# Nanobody variants against demethylrebeccamycin-D-glucose O-methyltransferase

The target is demethylrebeccamycin-D-glucose O-methyltransferase.

Target sequence: MSEGPYVHGYSPRESERLHDQADTLAELLHCDTRYDPGERVLEAGCGVGAQTIHLAANSPTARFTCIDINPLSLEQARRLAESRQLTNVQFRQASLFELPFDDASFDHVFVCFVLEHLADPLGALAELRRVLKPGGTLTVIEGDHGSAYFHPDSPHARAAIQTLIDLQATAGGDSLIGRRLYPLLRAAGFEQVHVRPREVYADASRPAWVEGFTRNTFTAMVAGVREAAIDAALLPAERFDQGLADLERTAGNNGTFCYTFFKAVAVR

Starting nanobody, numbered sequentially along the chain: QLQLVESGGGLVQAGGSLRLSCTASGSTINMGWFRQGPGKEREFVAAIDVSEGSTYYADSVKGRFTISRDNAKNTLYLQMNSLKSEDTAVYYCAATGILPSLGSVWGKGTRVTVSS

Predicted starting complex, target first:
């Protein structure tokens, strides 16, 4: 009779630390996103529900329809919402380019970290505008990987970050899209477009930001493309690894790290 | 391109155990198992968030199946205990890559047959 050697891949302390850090970023991005009682909100591209849980908890009397094309992500999102006892969310598999909703069905639309992945963000925005009521609001949040700056500075770290940007571009996306939200939303026909930066700053006096953002979000994201970057001959393995080591130094006792998210609110 | 290779399926008697493996060729943000039984639609079995380590299970397998991941080997496991005839299915590994432009990636599947 044999039992498998282990039941999970993470320690309880690591899971708790990652959870606490996600709450910090959620406050930066979502603290001022609230919806009125009874309003219908579409979350387009909900992924694994990382934003969904904050939106739904911040507006417990609004009703959320959350969509994604990825059924694995949706199952995780459903389970996450259940574990947080959220009763105001529904999940549905759907494409942003052919929404299964009538015109003017939603009071609000929310999109976070989605447009950066799309080859045709204007086409997706046209569908989102169609299902949004006249006078309804669209909220969009996107990062800008080209907005990272840090101490100690490093041309190797900059080169490693550039491989992530280039790989996203080759895949048809735009990891710089946050800086374009204003003209993009105007081109999509939205009015009263208002965009503001949401800035991350981390140093040793803010250990939750150093661990949660610098190490476990940004540096981890760059590290995640290592094999693809090397396989695509964007950077030799030794240069890439020096870049990662230099990013780790920015999380040290004398390091600093900055990054910008952009949050837009617009009206149909 | 992200590739997923499953192994570990086979024939087992009811009450028995099997361990499925799925090795990913690149980094992922989530991984999981789905299954498709004879004449049924594909259904969710279990998932793990790679960064947080949180695990999720379908009600029909909770308490009997355990999902885990070996980060060093980039391998997902599904330990299946107390198997029942209704667990007979083709089991598919699924994952989302770190550049998630194209939705989920699926393995070819591995067959599990639970005999009474």
């Amino acid at each position: 009779m044999s039992e498998g050697p282990y039941v999970h891949g993470y320690s309880p302390r690591e899971s708790e630390r990652l959870h606490d850090q996600a709450d910090t970023l959620a406050e930066l991005l979502h603290c001022d996103t609230r919806y009125d009682p009874g309003e219908r909100v579409l979350e387009a591209g909900c992924g694994v529900g990382a934003q969904t849980i904050h939106l739904a908890a911040n507006s417990p009397t609004a009703r959320f329809t959350c969509i994604d094309i990825n059924p694995l992500s949706l199952e995780q999102a459903r389970r996450l919402a259940e574990s947080r006892q959220l009763t105001n969310v529904q999940f549905r598999q759907a494409s942003l380019f052919e929404l299964p909703f009538d015109d003017a069905s939603f009071d609000h639309v929310f999109v976070c970290f989605v447009l950066e992945h799309l080859a045709d963000p204007l086409g997706a925005l046209a569908e989102l505008r169609r299902v949004l009521k006249p006078g309804g609001t669209l909220t969009v949040i996107e990062g800008d990987h080209g907005s990272a700056y840090f101490h100690p500075d490093s041309p190797h770290a900059r080169a490693a970050i550039q491989t992530l940007i280039d790989l996203q571009a080759t895949a048809g996306g735009d990891s710089l899209i946050g800086r374009r939200l204003y003209p993009l939303l105007r081109a999509a026909g939205f009015e009263q477009v208002h965009v503001r930066p949401r800035e991350v700053y981390a140093d040793a006096s803010r250990p939750a930001w150093v661990e949660g953002f610098t190490r476990n979000t940004f540096t981890a994201m760059v590290a995640g493309v290592r094999e693809a970057a090397i396989d695509a001959a964007l950077l030799p393995a030794e240069r890439f690894d020096q870049g990662l080591a230099d990013l780790e130094r920015t999380a040290g006792n004398n390091g600093t790290f900055c990054y910008t998210f952009f949050k837009a609110v617009a009206v149909r | 391109q992200l590739q997923l290779v499953e192994s570990g399926g086979g024939l087992v008697q009811a009450g028995g155990s099997l361990r499925l493996s799925c090795t990913a060729s690149g980094s992922t943000i989530n991984m999981g198992w789905f299954r498709q039984g004879p004449g049924k639609e594909r259904e969710f079995v279990a998932a793990i968030d790679v960064s947080e380590g949180s695990t999720y299970y379908a009600d029909s397998v909770k308490g009997r199946f355990t999902i885990s991941r070996d980060n060093a080997k980039n391998t997902l496991y599904l330990q299946m205990n107390s198997l029942k005839s209704e667990d007979t299915a083709v089991y598919y590994c699924a994952a989302t890559g770190i550049l998630p432009s194209l939705g989920s990636v699926w393995g070819k599947g591995t067959r599990v047959t639970v005999s009474s």

All structures and binding outcomes described here are computed predictions rather than measurements.

## Trial 1: N30Y

When N30Y is modeled, the complex with the target is destabilized. In the parent, binder N30 rests against L72 and Q76 on a target helix and hydrogen bonds to Q76. With tyrosine, the nanobody cannot be placed reliably. The aromatic ring is probably a poor substitute for a compact amide that can both donate and accept hydrogen bonds. The starting design remains the parent.

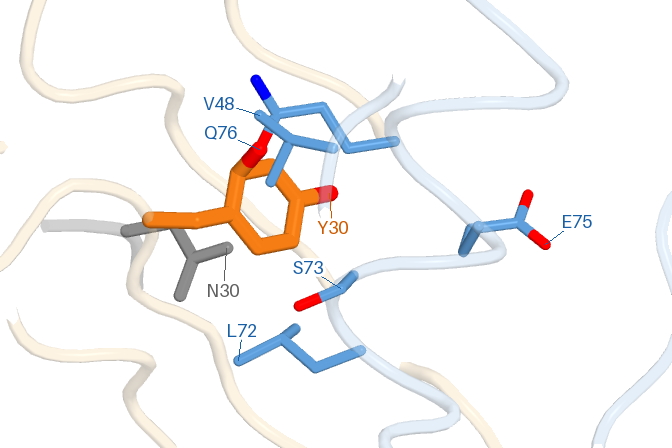
N30Y with target V48, L72, S73, E75 and Q76, showing the old side chain in gray, the new one in orange and target residues in blue. Only one of the repeated predictions is pictured each time, with dashes for its possible hydrogen bonds; the text counts only contacts that most of the models share.

## Trial 2: G103F

The G103F variant is predicted to be a worse binder than the parent. Binder G103 only grazes target loop residues I69 and N70, and the variant has no well-defined binding mode. A rigid, bulky ring may be hard to accommodate beside this loop, although that need not apply to other side chains. The mutation is discarded.

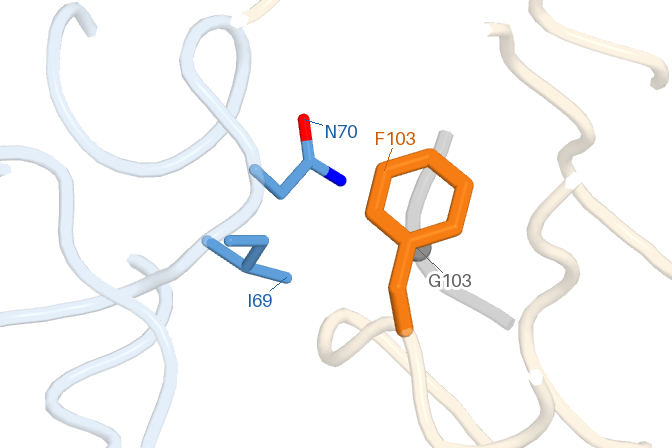
G103F with target I69 and N70.

## Trial 3: S27G

For S27G, predicted binding is improved relative to the parent. Neither serine nor glycine at this binder position makes a persistent target contact, but the nanobody shifts on the target. Glycine may give the backbone freedom to settle differently, though no direct contact explains the gain. S27G is carried forward.

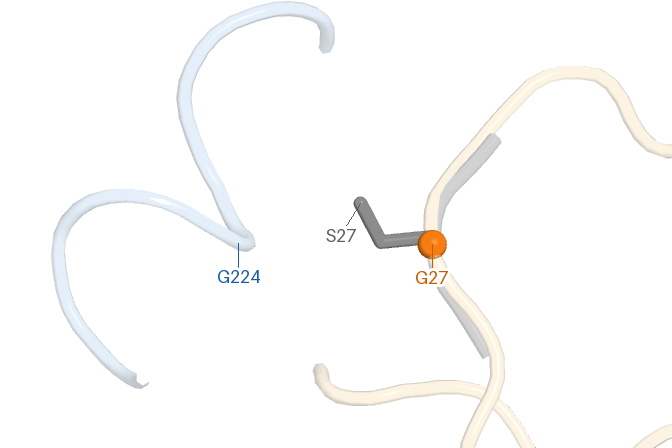
S27G with target G224.

## Trial 4: T96S

The effect of T96S on computed binding, judged against the parent, is a large reduction. Binder T96 hydrogen bonds to target N70, whereas the serine variant finds no dependable position on the target. Serine keeps the hydroxyl and lacks only a methyl group, which suggests that threonine's branched shape helps orient the bond or support the surrounding binder structure. T96 is retained.

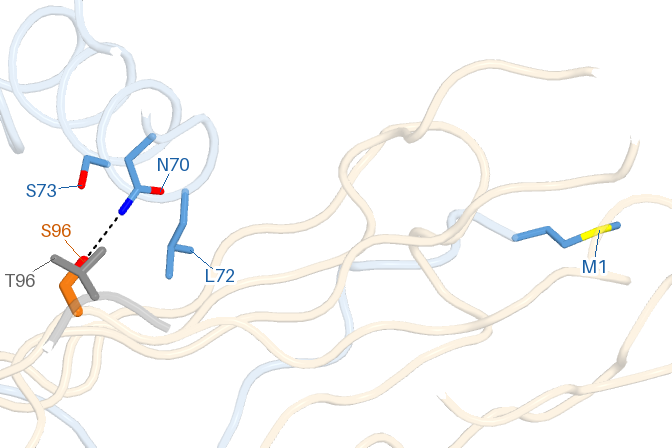
T96S with target M1, N70, L72 and S73.

## Trial 5: P100R

When P100R is modeled, the complex is strongly destabilized. Binder P100 lies against target H117, and with arginine the arrangement of the complex becomes uncertain. The mutation exchanges a compact ring that restrains the backbone for a long, charged chain, so lost rigidity and poor fit are both plausible causes. The parent is unchanged.

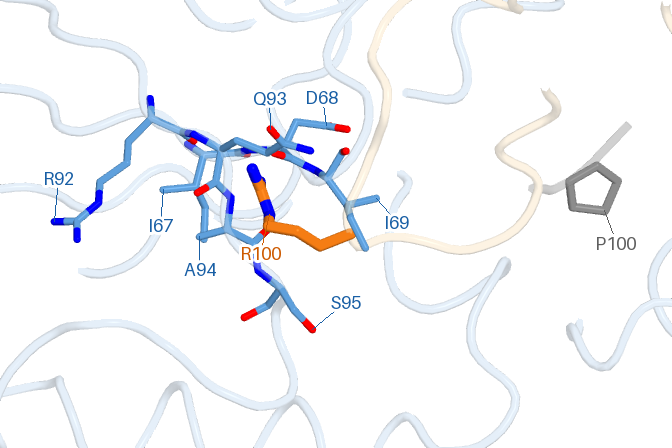
P100R superimposed on the parent's pose, with target I67, D68, I69 and R92 to S95.

## Trial 6: L102N

The L102N variant is expected to be a far worse binder than the parent. Binder L102 has no consistent target contact in this parent, and the variant cannot be positioned with confidence, so the contacts leave the loss unexplained. One possibility is that the binder loop needs a hydrophobic residue here to hold its shape. Leucine stays.

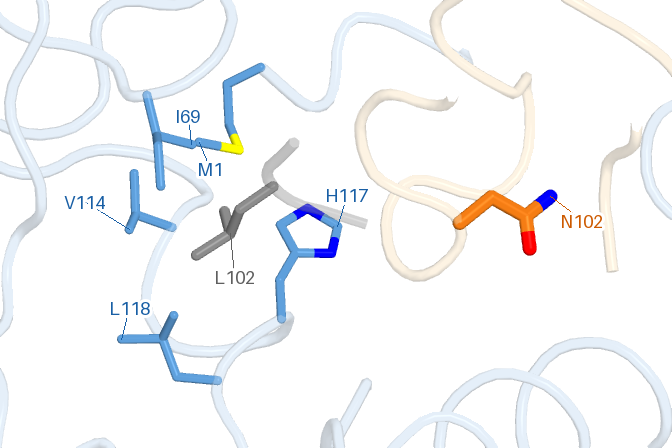
L102N superimposed on the parent's pose, with target M1, I69, V114, H117 and L118.

## Trial 7: G103E

For G103E, predicted binding is greatly improved relative to the parent. Binder G103 makes no lasting contact in this parent, whereas glutamate packs against target I69. Elsewhere, binder N30 gains a hydrogen bond to target S73 while giving up its packing against Q76, and binder F44 gains contact with target R79.

Unlike the phenylalanine tried on an earlier parent, glutamate is slender and flexible, and may lay its methylene groups against I69 while leaving its charge exposed to water. The adjustments along the target helix may also contribute. The parent becomes S27G+G103E.

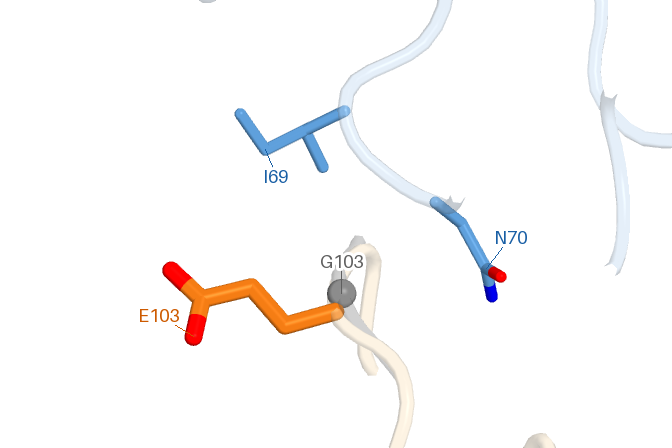
G103E with target I69 and N70.

## Trial 8: S54E

Judged against the parent, the effect of S54E on modeled binding is a reduction. Binder position 54 has no stable contact with the target before or after the change. The mutation adds length and negative charge, but the contacts do not show why this is unfavorable. It is not kept.

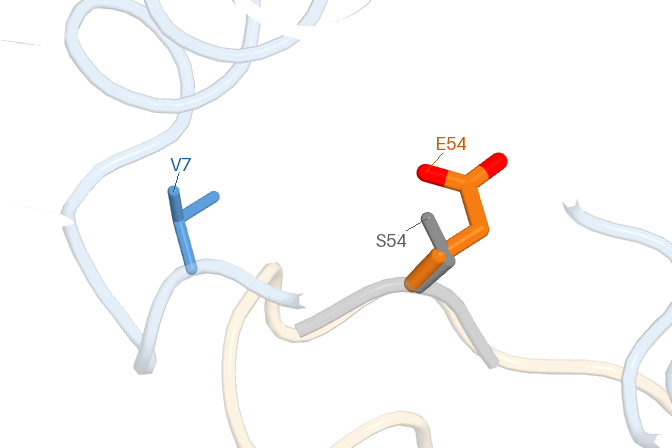
S54E with target V7.

## Trial 9: S51L

When S51L is modeled, the stability of the complex is essentially unaffected. Binder S51 has no regular target partner in the parent, while leucine reaches target N216. A hydrocarbon side chain meeting a polar residue may offer little net benefit, so an added contact need not mean a better design. The parent keeps serine.

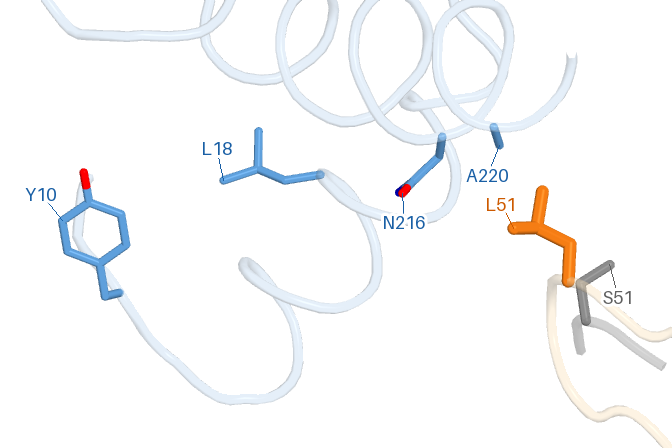
S51L with target Y10, L18, N216 and A220.

## Trial 10: D49E

The D49E variant is predicted to bind the target less well than the parent. Binder D49 hydrogen bonds to target Q76, which glutamate merely brushes. Because the charge is conserved, the likely cause is the extra methylene group carrying the carboxylate out of bonding position. D49 is retained.

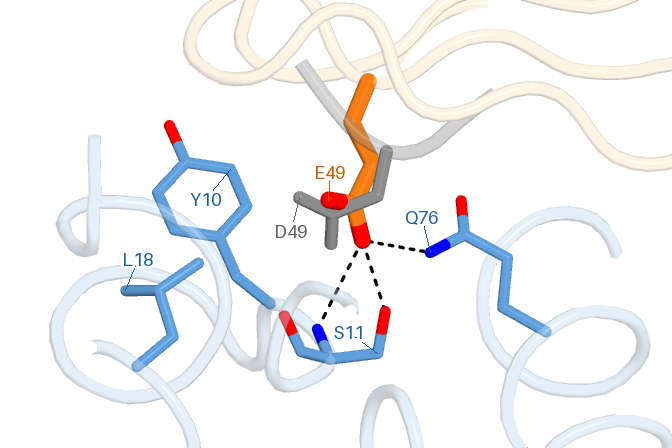
D49E with target Y10, S11, L18 and Q76.

## Trial 11: A47W

For A47W, computed binding is greatly weakened relative to the parent. Binder A47 makes only marginal contact with target L72, and the tryptophan variant yields no trustworthy placement. A light contact does not imply spare room: the indole probably crowds the target helix or neighboring binder residues. Alanine stays.

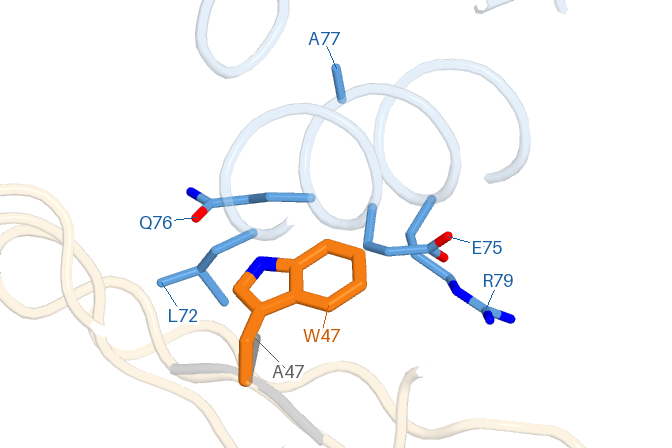
A47W superimposed on the parent's pose, with target L72, E75, Q76, A77 and R79.

## Trial 12: S101P

The effect of S101P on predicted binding, compared with the parent, is an improvement. Neither residue at binder position 101 holds a steady target contact. However, binder S104 now hydrogen bonds to target N70 and packs against P71, and binder Y56 gains contact with target L80. A second proline directly after P100 may stiffen the binder loop in a shape that presents other residues well. The parent becomes S27G+G103E+S101P.

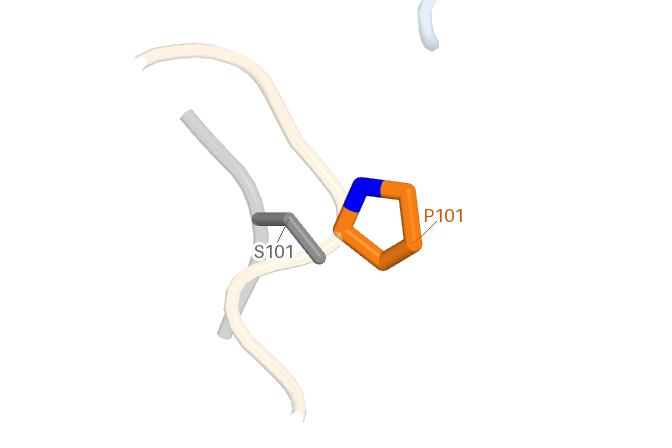
S101P, with no target residue near enough to be drawn.

## Trial 13: A94V

When A94V is modeled, the complex is about as stable as with the parent. Valine turns binder A94's glancing contact with target L72 into hydrophobic packing. At the same time, binder S104 loses its contacts with target N70 and P71, and binder Y56 parts from target L80. The local gain and these losses appear to cancel, and the mutation is not adopted.

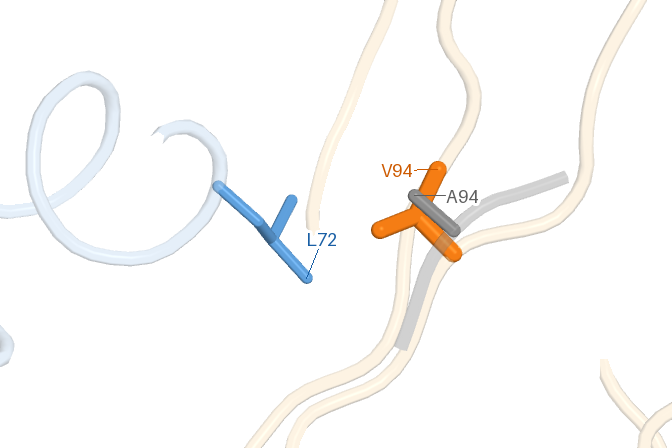
A94V with target L72.

## Trial 14: N30G

The N30G variant is predicted to be a much poorer binder than the parent. Binder N30 packs against target L72 and hydrogen bonds to S73 and Q76, whereas glycine only skims L72. The nanobody also shifts, losing the bond from its D49 to target Q76 and the contact of its Y56 with target L80. Together with N30Y, this suggests that asparagine's size and polar groups anchor the binder on the helix. N30 is retained.

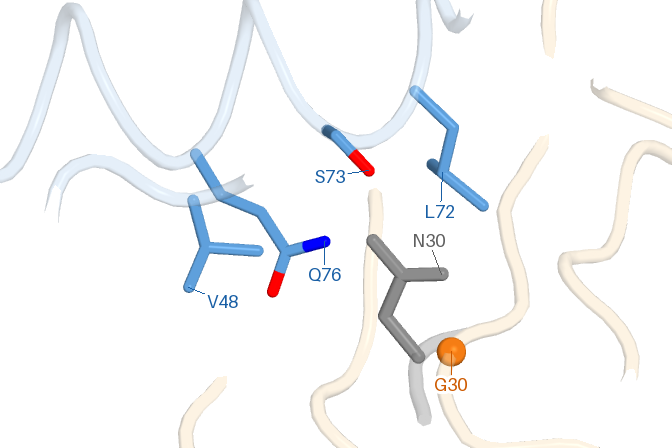
N30G with target V48, L72, S73 and Q76.

## The resulting design and the target's preferences

The best design in the series is S27G+G103E+S101P, which is predicted to bind far better than the starting nanobody and has a confidently modeled interface.

Final sequence: QLQLVESGGGLVQAGGSLRLSCTASGGTINMGWFRQGPGKEREFVAAIDVSEGSTYYADSVKGRFTISRDNAKNTLYLQMNSLKSEDTAVYYCAATGILPPLESVWGKGTRVTVSS

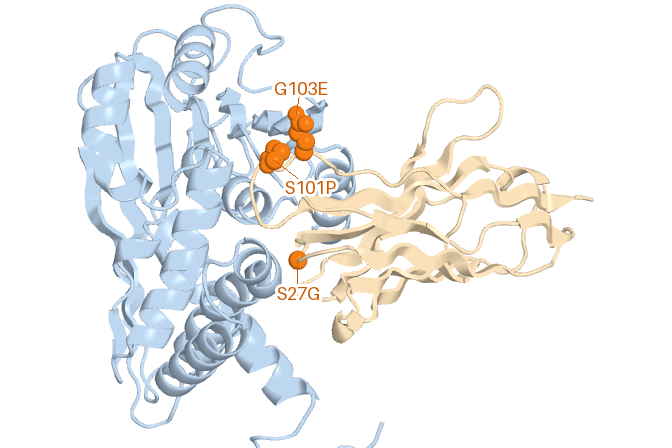
The whole final complex, with the target in pale blue, the binder in pale orange and the side chains that differ from the start as orange spheres.

The predictions favor a binder that grips the target helix from P71 to L80 with both short polar and aromatic side chains. Binder N30 bonds to target S73 and Q76, and binder D49 to Q76, while binder F34, F44, Y56 and W106 supply packing, although these aromatic positions were not varied.

At the target's I69 and N70 loop, the predictions favor threonine at binder position 96 and glutamate at 103, supported by hydrogen bonds from S104 and the L102 backbone. The nonpolar binder residues I98, L99, P100 and L102 together cover target H117, L167, Q168, A171, G224 and V225. Glycine at binder position 27 and proline at 101 seem to help indirectly, through backbone shape.

On the binder, the predictions disfavor aromatic bulk at positions 30, 47 and 103, glycine at 30, glutamate at 54, arginine at 100 and asparagine at 102. Even the conservative T96S and D49E reduce predicted binding, and extra hydrophobic contact at 51 or 94 brings no net gain.